# Fitting a nanobody to the acidic face of a DUF2283 protein

How do you grip a surface where carboxylates sit among aromatic and aliphatic side chains? Covering the greasy parts risks stripping water from the acids, which then need new polar partners. That is the problem posed by this DUF2283 domain-containing protein from Bdellovibrionota, where the site spans several strands and their neighboring loops. Every structure and outcome here is computed, and none comes from a binding experiment.

Target: MKITYDKNADALYISINENADVSETEEIRPDLFIDKDKSGSLLGIEILGVSKQIPAEQLKNIKFEVA

Starting nanobody: QVQLQESGGGLVQAGGSLRLSCAASGSTSSIYTAGWYRQAPGKEREFVAGIRRAGGTGYADSVKGRFTISRDNAKNTVYLQMNSLKPEDTAVYYCAVSTERNMGLSGDSEDEFDYWGQGTQVTVSS

This is the structural model for those sequences.
């Protein structure tokens, strides 16, 4: 599982499966997209316009916790 | 396998406009990121613009406000609208695409592009 922020495009990408080919990209709502393979399995999530919602400094220090 | 063909280059006077097209064929459903690079004689190839599958765009500082990248996924085509052209924009323009979803749109990402076109010449006269 890999998370990247593309500063130039202001895009956050969450990759669930990096090795599968995208078959479909679905817009769930403005600036929120999901990528799926041929079987409909979730491959990733793309968020655009991220800096309007999250300061860039906070994106440098993402914390992952298992509850 | 992806094949790319650029078109729309040519000779134009400073201040003019051109629209480049990049038609993709082959395994086009796997294309995630597309971009334009350019190379002037005696210079290194440099990033111009890039676009993600979902539509996020990035530009080199030298072209911001003058160039616009877009894509038509139904036609498997990427466009570069170049306005307010300057003599320093003279170069061979290359279209490139990648299957990588976790790449940035910058000059540092050149090695992440898997497929490249043959290039189209743009010449801007003063």
């Amino acid at each position: 599982m890999k998370i990247t922020y593309d500063k130039n495009a202001d895009a956050l990408y969450i990759s669930i499966n990096e090795n599968a080919d995208v078959s479909e990209t679905e817009e769930i709502r403005p600036d929120l997209f999901i990528d799926k393979d041929k079987s409909g399995s979730l491959l990733g999530i793309e968020i655009l316009g991220v800096s309007k919602q999250i300061p860039a400094e906070q994106l440098k220090n993402i914390k992952f916790e298992v509850a | 396998q992806v094949q790319l063909q650029e078109s729309g280059g040519g000779l134009v006077q400073a201040g003019g406009s051109l629209r480049l097209s990049c038609a993709a064929s082959g395994s086009t459903s796997s294309i995630y990121t597309a971009g334009w690079y350019r190379q002037a004689p005696g210079k290194e190839r440099e990033f111009v613009a890039g676009i993600r599958r979902a539509g996020g765009t990035g530009y080199a500082d030298s072209v911001k406000g003058r160039f616009t990248i877009s894509r038509d996924n139904a036609k498997n085509t990427v466009y570069l609208q170049m306005n307010s052209l300057k003599p320093e924009d003279t170069a061979v323009y290359y279209c490139a695409v990648s299957t990588e979803r976790n790449m940035g749109l910058s000059g540092d990402s050149e090695d992440e592009f898997d497929y490249w076109g043959q290039g189209t010449q743009v010449t801007v006269s003063s």

Numbering runs sequentially along each chain, without antibody conventions. Swaps are always in the binder, and each design is compared with the working design, the best so far.

At the start, the binder's CDR1 rests Y32 on target Y13, V22 and D35. In CDR2, R52 pairs with target D6 and E46, while CDR3 reaches from the target's first strand across to V22.

## Small residues in CDR2 and CDR3

The first design is A54→E/G104→A. A54 lies against target F33 and E46, while G104 grazes target D6. The pair seems to diminish affinity in the prediction, and no reliable pose emerges. A new carboxylate beside target E46 could be repelled or crowded, though the two swaps are not separated.

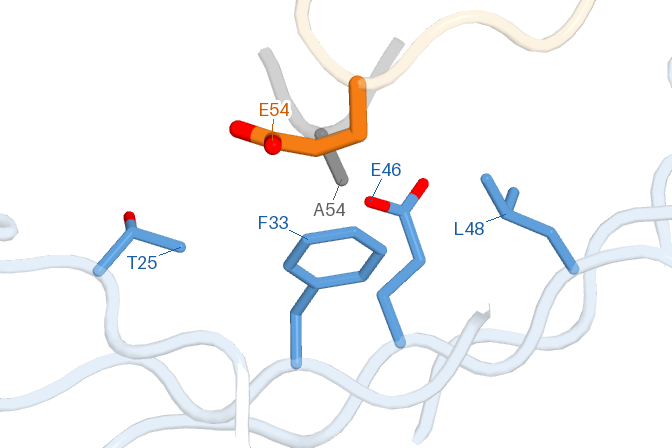
A54→E near target T25, F33, E46 and L48, with the old side chain gray, the new one orange and target residues blue. Dashes in these pictures mark polar contacts in a single prediction; a bond that most other predictions lack is treated as absent in the text.

G56→A/G104→A adds a methyl to each of two glycines. G56 skims target A9 and L48, and G104 skims D6. This variant is predicted to bind more tightly and becomes the working design. A56 now packs against target L48, while A104 remains marginal. Binder R101 gains a hydrogen bond to target Y13, and R52 loses its D6 salt bridge. A little extra nonpolar contact may explain the gain. Since G104→A is acceptable here, suspicion for the earlier loss falls on A54→E.

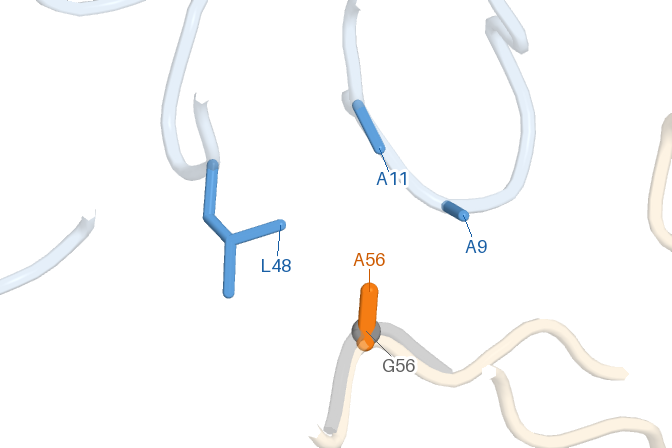
G56→A beside target A9, A11 and L48.

Next comes T57→A/S98→T/A104→M/S106→G. T57 brushes target N8 and A9, A104 brushes D6, and neither serine has a lasting contact. The modelled variant performs better than the working design, so all four swaps carry forward. M104 and L105 now pack on target D6, although L105 gives up its N8 and A9 contacts and R101 leaves V22. Methionine's reach plausibly helps it lie along the strand, but the credit belongs to the group.

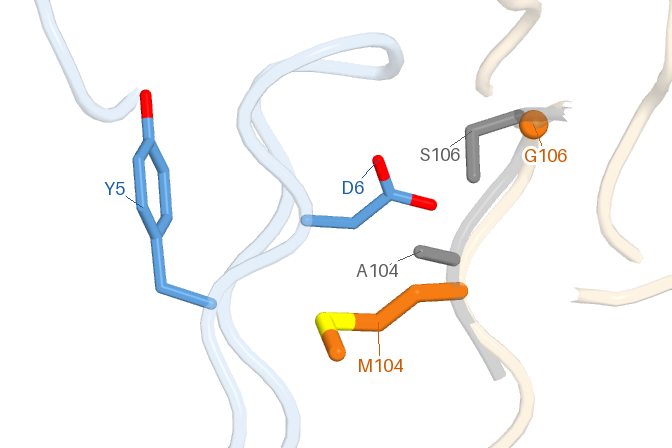
A104→M and S106→G near target Y5 and D6.

## Across the central strands

Y32→L/R52→M/A56→T/L105→I touches all three CDRs. Y32 packs on target V22 and hydrogen-bonds to D35, R52 pairs with E46, A56 meets L48, and L105 binds D6 through its backbone. The model suggests that affinity ends up far lower, with no dependable placement of the binder. Leucine and methionine cannot replace the lost hydroxyl and positive charge, so the target's acids may be left without partners.

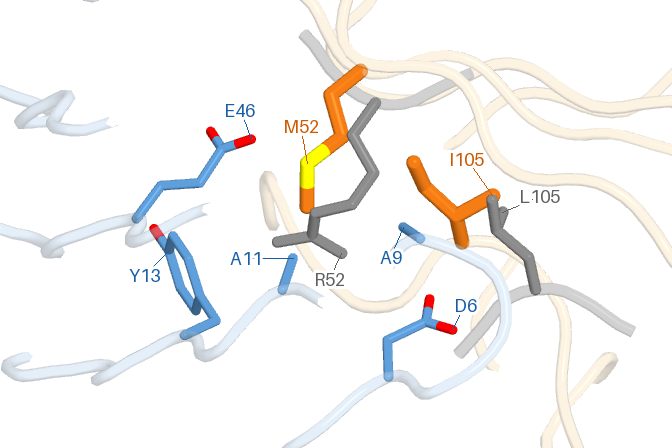
L105→I and R52→M near target D6, A9, A11, Y13 and E46.

N102→I/M103→L changes neighbors in CDR3. N102 leans on target K2, and M103 scarcely reaches D6. Together they seem to enhance predicted affinity greatly, giving a new working design. I102 has no steady partner, but L103 settles onto target T4 and Y13. Binder R52 regains D6, and R53 and R101 hydrogen-bond to the backbone of target V22 and E18, respectively. Some contacts go, including A56 with target L48 and R53's bond to T25. Leucine probably suits the threonine methyl and tyrosine ring, although I102 could help by shaping the loop.

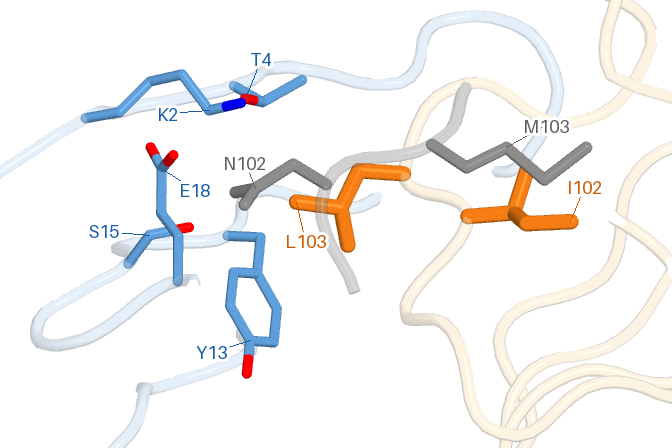
M103→L and N102→I near target K2, T4, Y13, S15 and E18.

In A34→M/M104→A, the CDR1 alanine has no regular target contact, while M104 covers target T4 and D6. Binding is predicted to be much looser. A104 only grazes D6, M34 finds no partner, and R53 trades the target's V22 backbone for T25. Lost packing at 104 is a reasonable explanation, but the larger M34 might also disturb the nanobody itself.

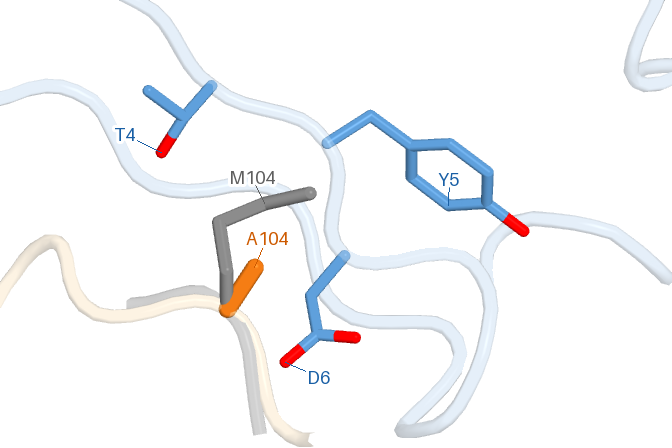
M104→A beside target T4, Y5 and D6.

## The edges of the site

G55→E/A57→V/Y59→F/L105→F works mostly around the target's N8 loop. G55 is just within reach of target L48, and A57 of N8 and A9. Y59 makes a backbone hydrogen bond with N8, and L105 with D6 and N8. In the model this variant performs far worse than the working design. E55 has no stable contact, V57 stays peripheral, and F59 keeps its bond. F105 keeps D6 and packs on A9 but loses N8. These modest changes do not fully explain so large a drop.

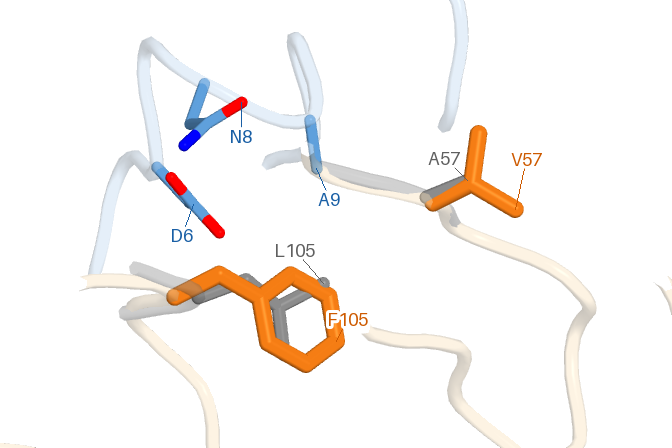
L105→F and A57→V near target D6, N8 and A9.

T99→S/D111→E alters two CDR3 residues that do not engage the target consistently. The model suggests affinity stays about where it was, and the working design is retained. Neither replacement finds a partner, as expected for mild swaps away from the contact surface. R53's bond to the target's V22 backbone disappears, so that bond alone may matter little.

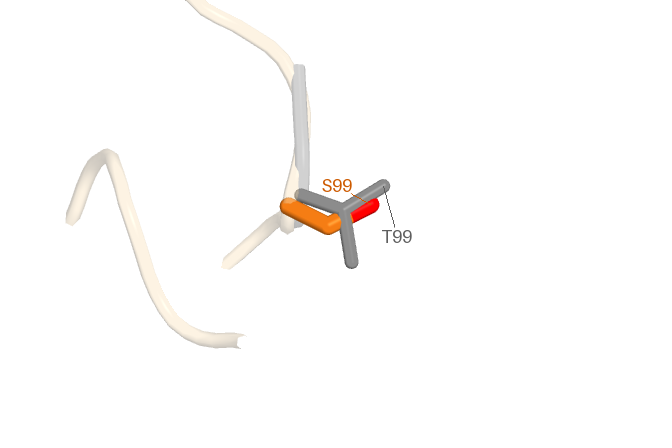
T99→S, with no target residue near enough to draw.

## Charged and aromatic contacts

R52→L/R53→Y replaces both CDR2 arginines. R52 bridges target D6 and E46, while R53 lies on T25 and hydrogen-bonds to the V22 and S23 backbone. This seems to cut predicted affinity sharply, and the complex has no trustworthy pose. Removing two positive charges opposite an acidic face is a likely cause, particularly as leucine offers carboxylates nothing.

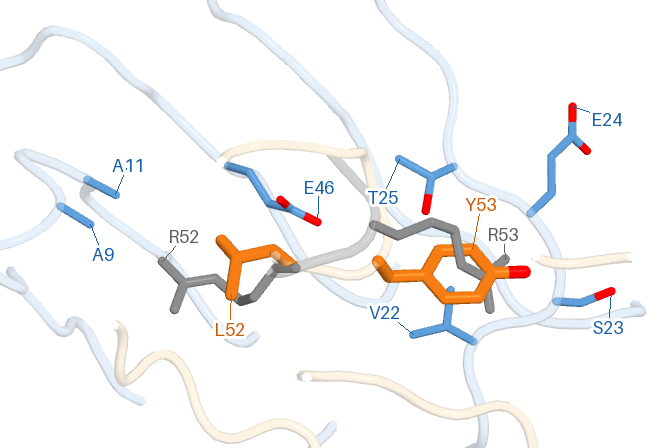
R53→Y and R52→L near target A9, A11, V22, S23, E24, T25 and E46.

Y32→F/Y59→F/M104→Y/L105→R changes the residues holding target V22 and D35 (Y32), N8 (Y59), T4 and D6 (M104), and D6 and N8 (L105). The result is expected to bind much more loosely. F32 shifts to target Y13, F59 loses its hydrogen bond, Y104 bonds to K2, and R105 has no persistent contact. R52 gains packing, but R53 and R101 shed contacts. Losing the D35 bond and the grip on the N8 loop probably outweighs the additions, and an extra arginine is no automatic help.

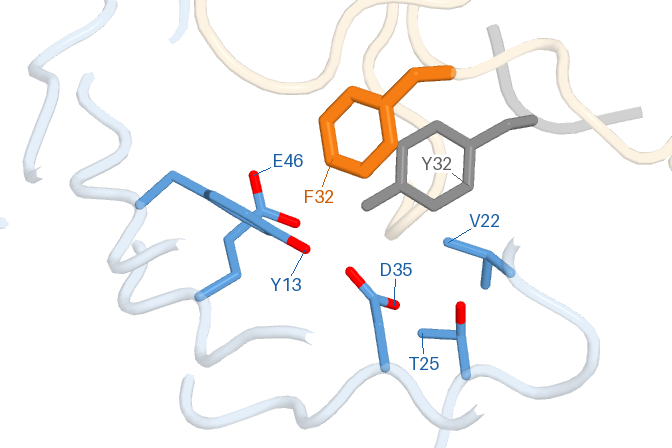
Y32→F among target Y13, V22, T25, D35 and E46.

R53→N/L103→H swaps the arginine along target V22, S23 and T25 and the leucine on T4 and Y13. Its computed performance falls far below the working design's. N53 hydrogen-bonds only to T25, and H103 keeps Y13 but not T4. Binder Y59 and R101 also lose contacts. Asparagine may be too short to reach the target backbone, and histidine may fit the leucine's patch poorly.

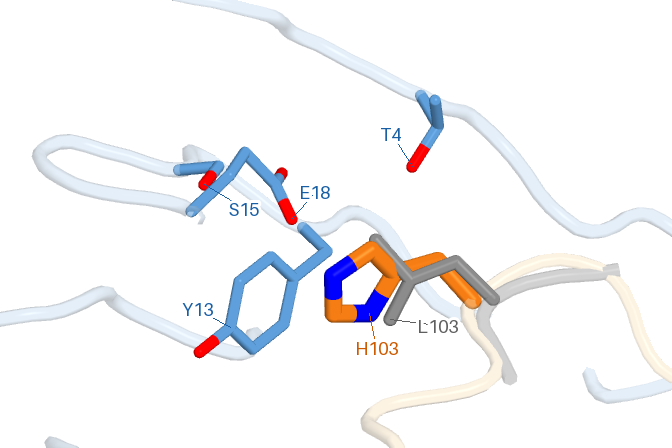
L103→H near target T4, Y13, S15 and E18.

Y32→N/A57→F shrinks the residue on target V22 and D35 and enlarges one that hardly meets N8 and A9. The model puts affinity far lower and cannot place the binder with confidence. Asparagine can hydrogen-bond but lacks tyrosine's reach and packing surface. Crowding by F57 is another possibility.

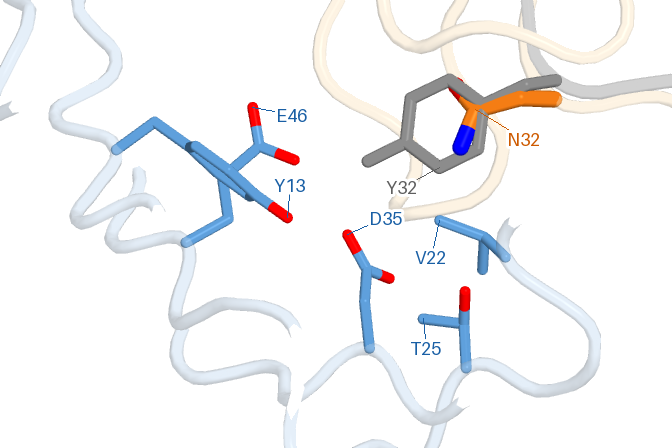
Y32→N near target Y13, V22, T25, D35 and E46.

## CDR2 against F33 and L48

In A54→I/A56→F/L103→Y/L105→I, A54 sits on target F33, and A56 lightly contacts A9, A11, E46 and L48. L103 covers target T4 and Y13, and L105 holds D6 and N8 by backbone bonds. The set seems to reduce modelled affinity severely, leaving the pose uncertain. Three positions grow at once, so crowding is plausible.

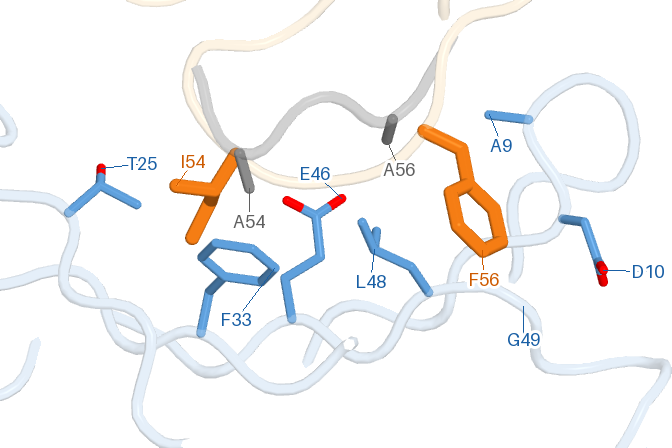
A54→I and A56→F laid onto the earlier design's pose, near target A9, T25, F33, E46 and L48.

R53→H/A54→W puts rings in place of the arginine at target V22, S23 and T25 and the alanine at F33. Predicted binding is far looser, without a convincing docked arrangement. Histidine is shorter and mostly neutral, while tryptophan may need more room than the site offers.

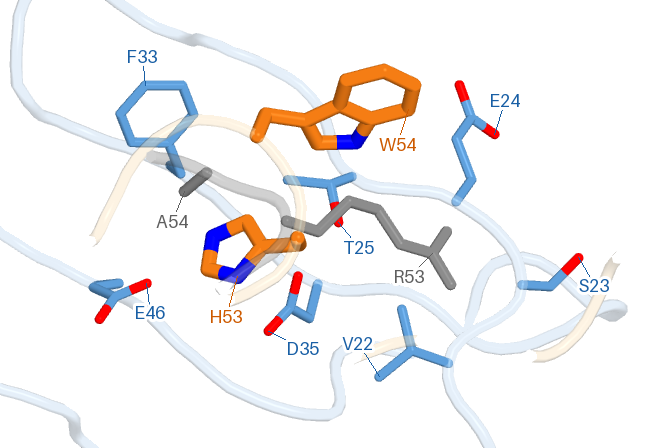
A54→W and R53→H near target V22, S23, T25, F33, D35 and E46.

R52→L/A56→L replaces the partner of target D6 and E46, along with the alanine bordering L48. The variant performs much worse in the prediction, and its position is unresolved. R53 is still present, so it apparently cannot compensate for lost salt bridges, added bulk at 56, or both.

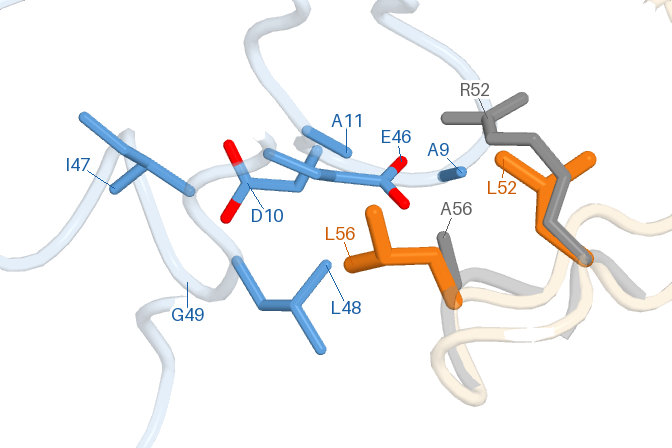
A56→L and R52→L laid onto the earlier design's pose, near target A9, A11, E46 and L48.

## The target's loops and first strand

Y59→L/L105→T changes the residues making backbone bonds with target N8 and, for L105, also D6. The model suggests a steep fall in affinity. T105 keeps its backbone bond to D6 and adds another hydrogen bond there, but neither residue now bonds to N8. L103 also slips off target T4. Side chains may help position these backbones, so backbone contacts do not make a position free to change.

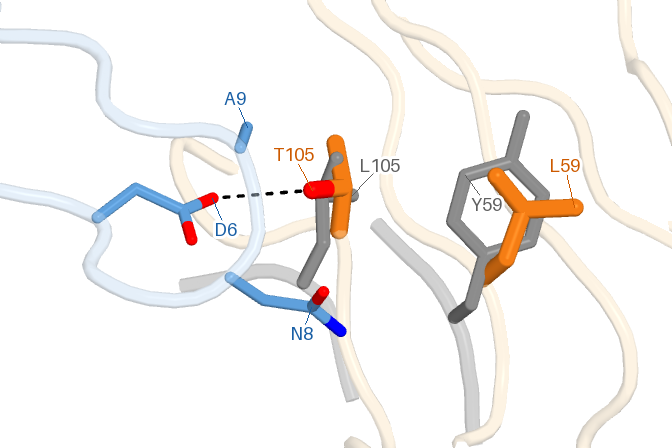
L105→T and Y59→L near target D6, N8 and A9.

R52→N/R101→M removes the bridges to target D6 and E46 and a widely connected CDR3 arginine. R101 packs on target Y13, E18 and V22, and hydrogen-bonds to Y13 and the backbone of N17, E18, A20 and L43. Predicted affinity seems to drop heavily, with no credible pose. Methionine can mimic arginine's stem but not its hydrogen-bond donors, and asparagine supplies no charge.

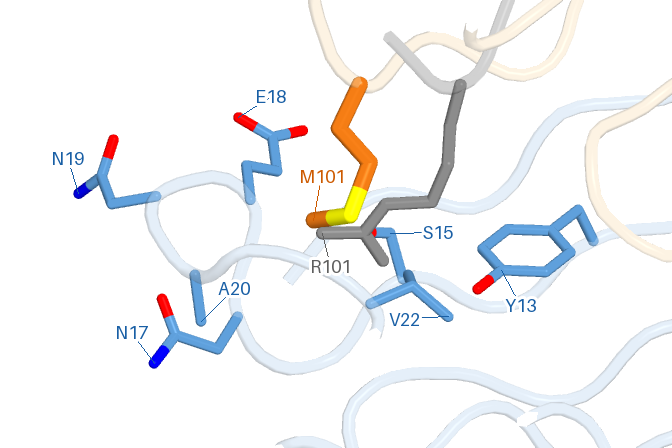
R101→M near target Y13, S15, N17, E18, N19, A20 and V22.

A54→V/G55→M/L103→Y/G106→A enlarges residues that rest on target F33 (A54), skim L48 (G55), cover T4 and Y13 (L103), and brush N8 (G106). The variant is expected to bind far more weakly, and its placement is unreliable. Extra bulk or lost glycine flexibility could be responsible.

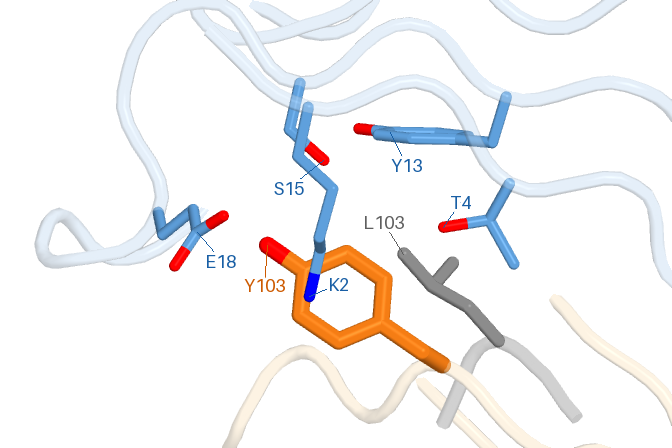
L103→Y laid onto the earlier design's pose, near target K2, T4, Y13, S15 and E18.

## What this target wants

The best design carries G56→A/T57→A/S98→T/N102→I/M103→L/G104→M/S106→G. It is predicted to bind far better than the start, with a confidently modelled interface.

Final nanobody: QVQLQESGGGLVQAGGSLRLSCAASGSTSSIYTAGWYRQAPGKEREFVAGIRRAGAAGYADSVKGRFTISRDNAKNTVYLQMNSLKPEDTAVYYCAVTTERILMLGGDSEDEFDYWGQGTQVTVSS

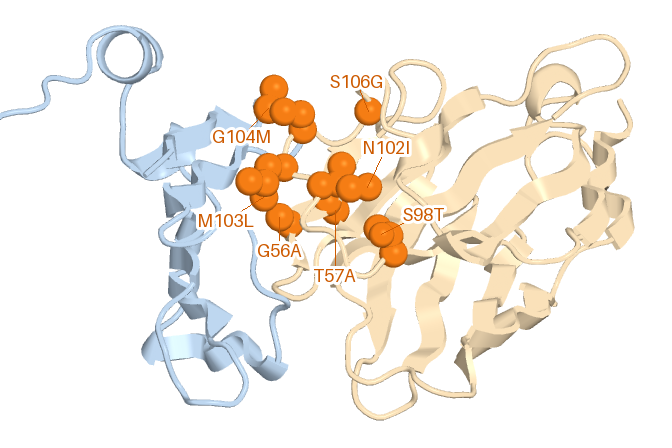
The final complex, with the target pale blue, the binder pale orange and side chains that differ from the start as orange spheres.

The predictions favor long, positive hydrogen-bond donors: binder R52 between target D6 and E46, R53 along the V22 and S23 backbone, and R101 at Y13 and the N17 to A20 loop. Binder Y32 supplies both a ring for target V22 and a hydroxyl for D35. Leucine at 103 and methionine at 104 cover target T4, Y13 and D6, while Y59 and L105 hold the N8 loop through backbone bonds.

They also favor keeping binder positions 54 to 57 small, and disfavor acids near target E46 and L48, neutral replacements for the arginines, and rings at 103. Because every design combines swaps, these preferences for individual positions remain inferences.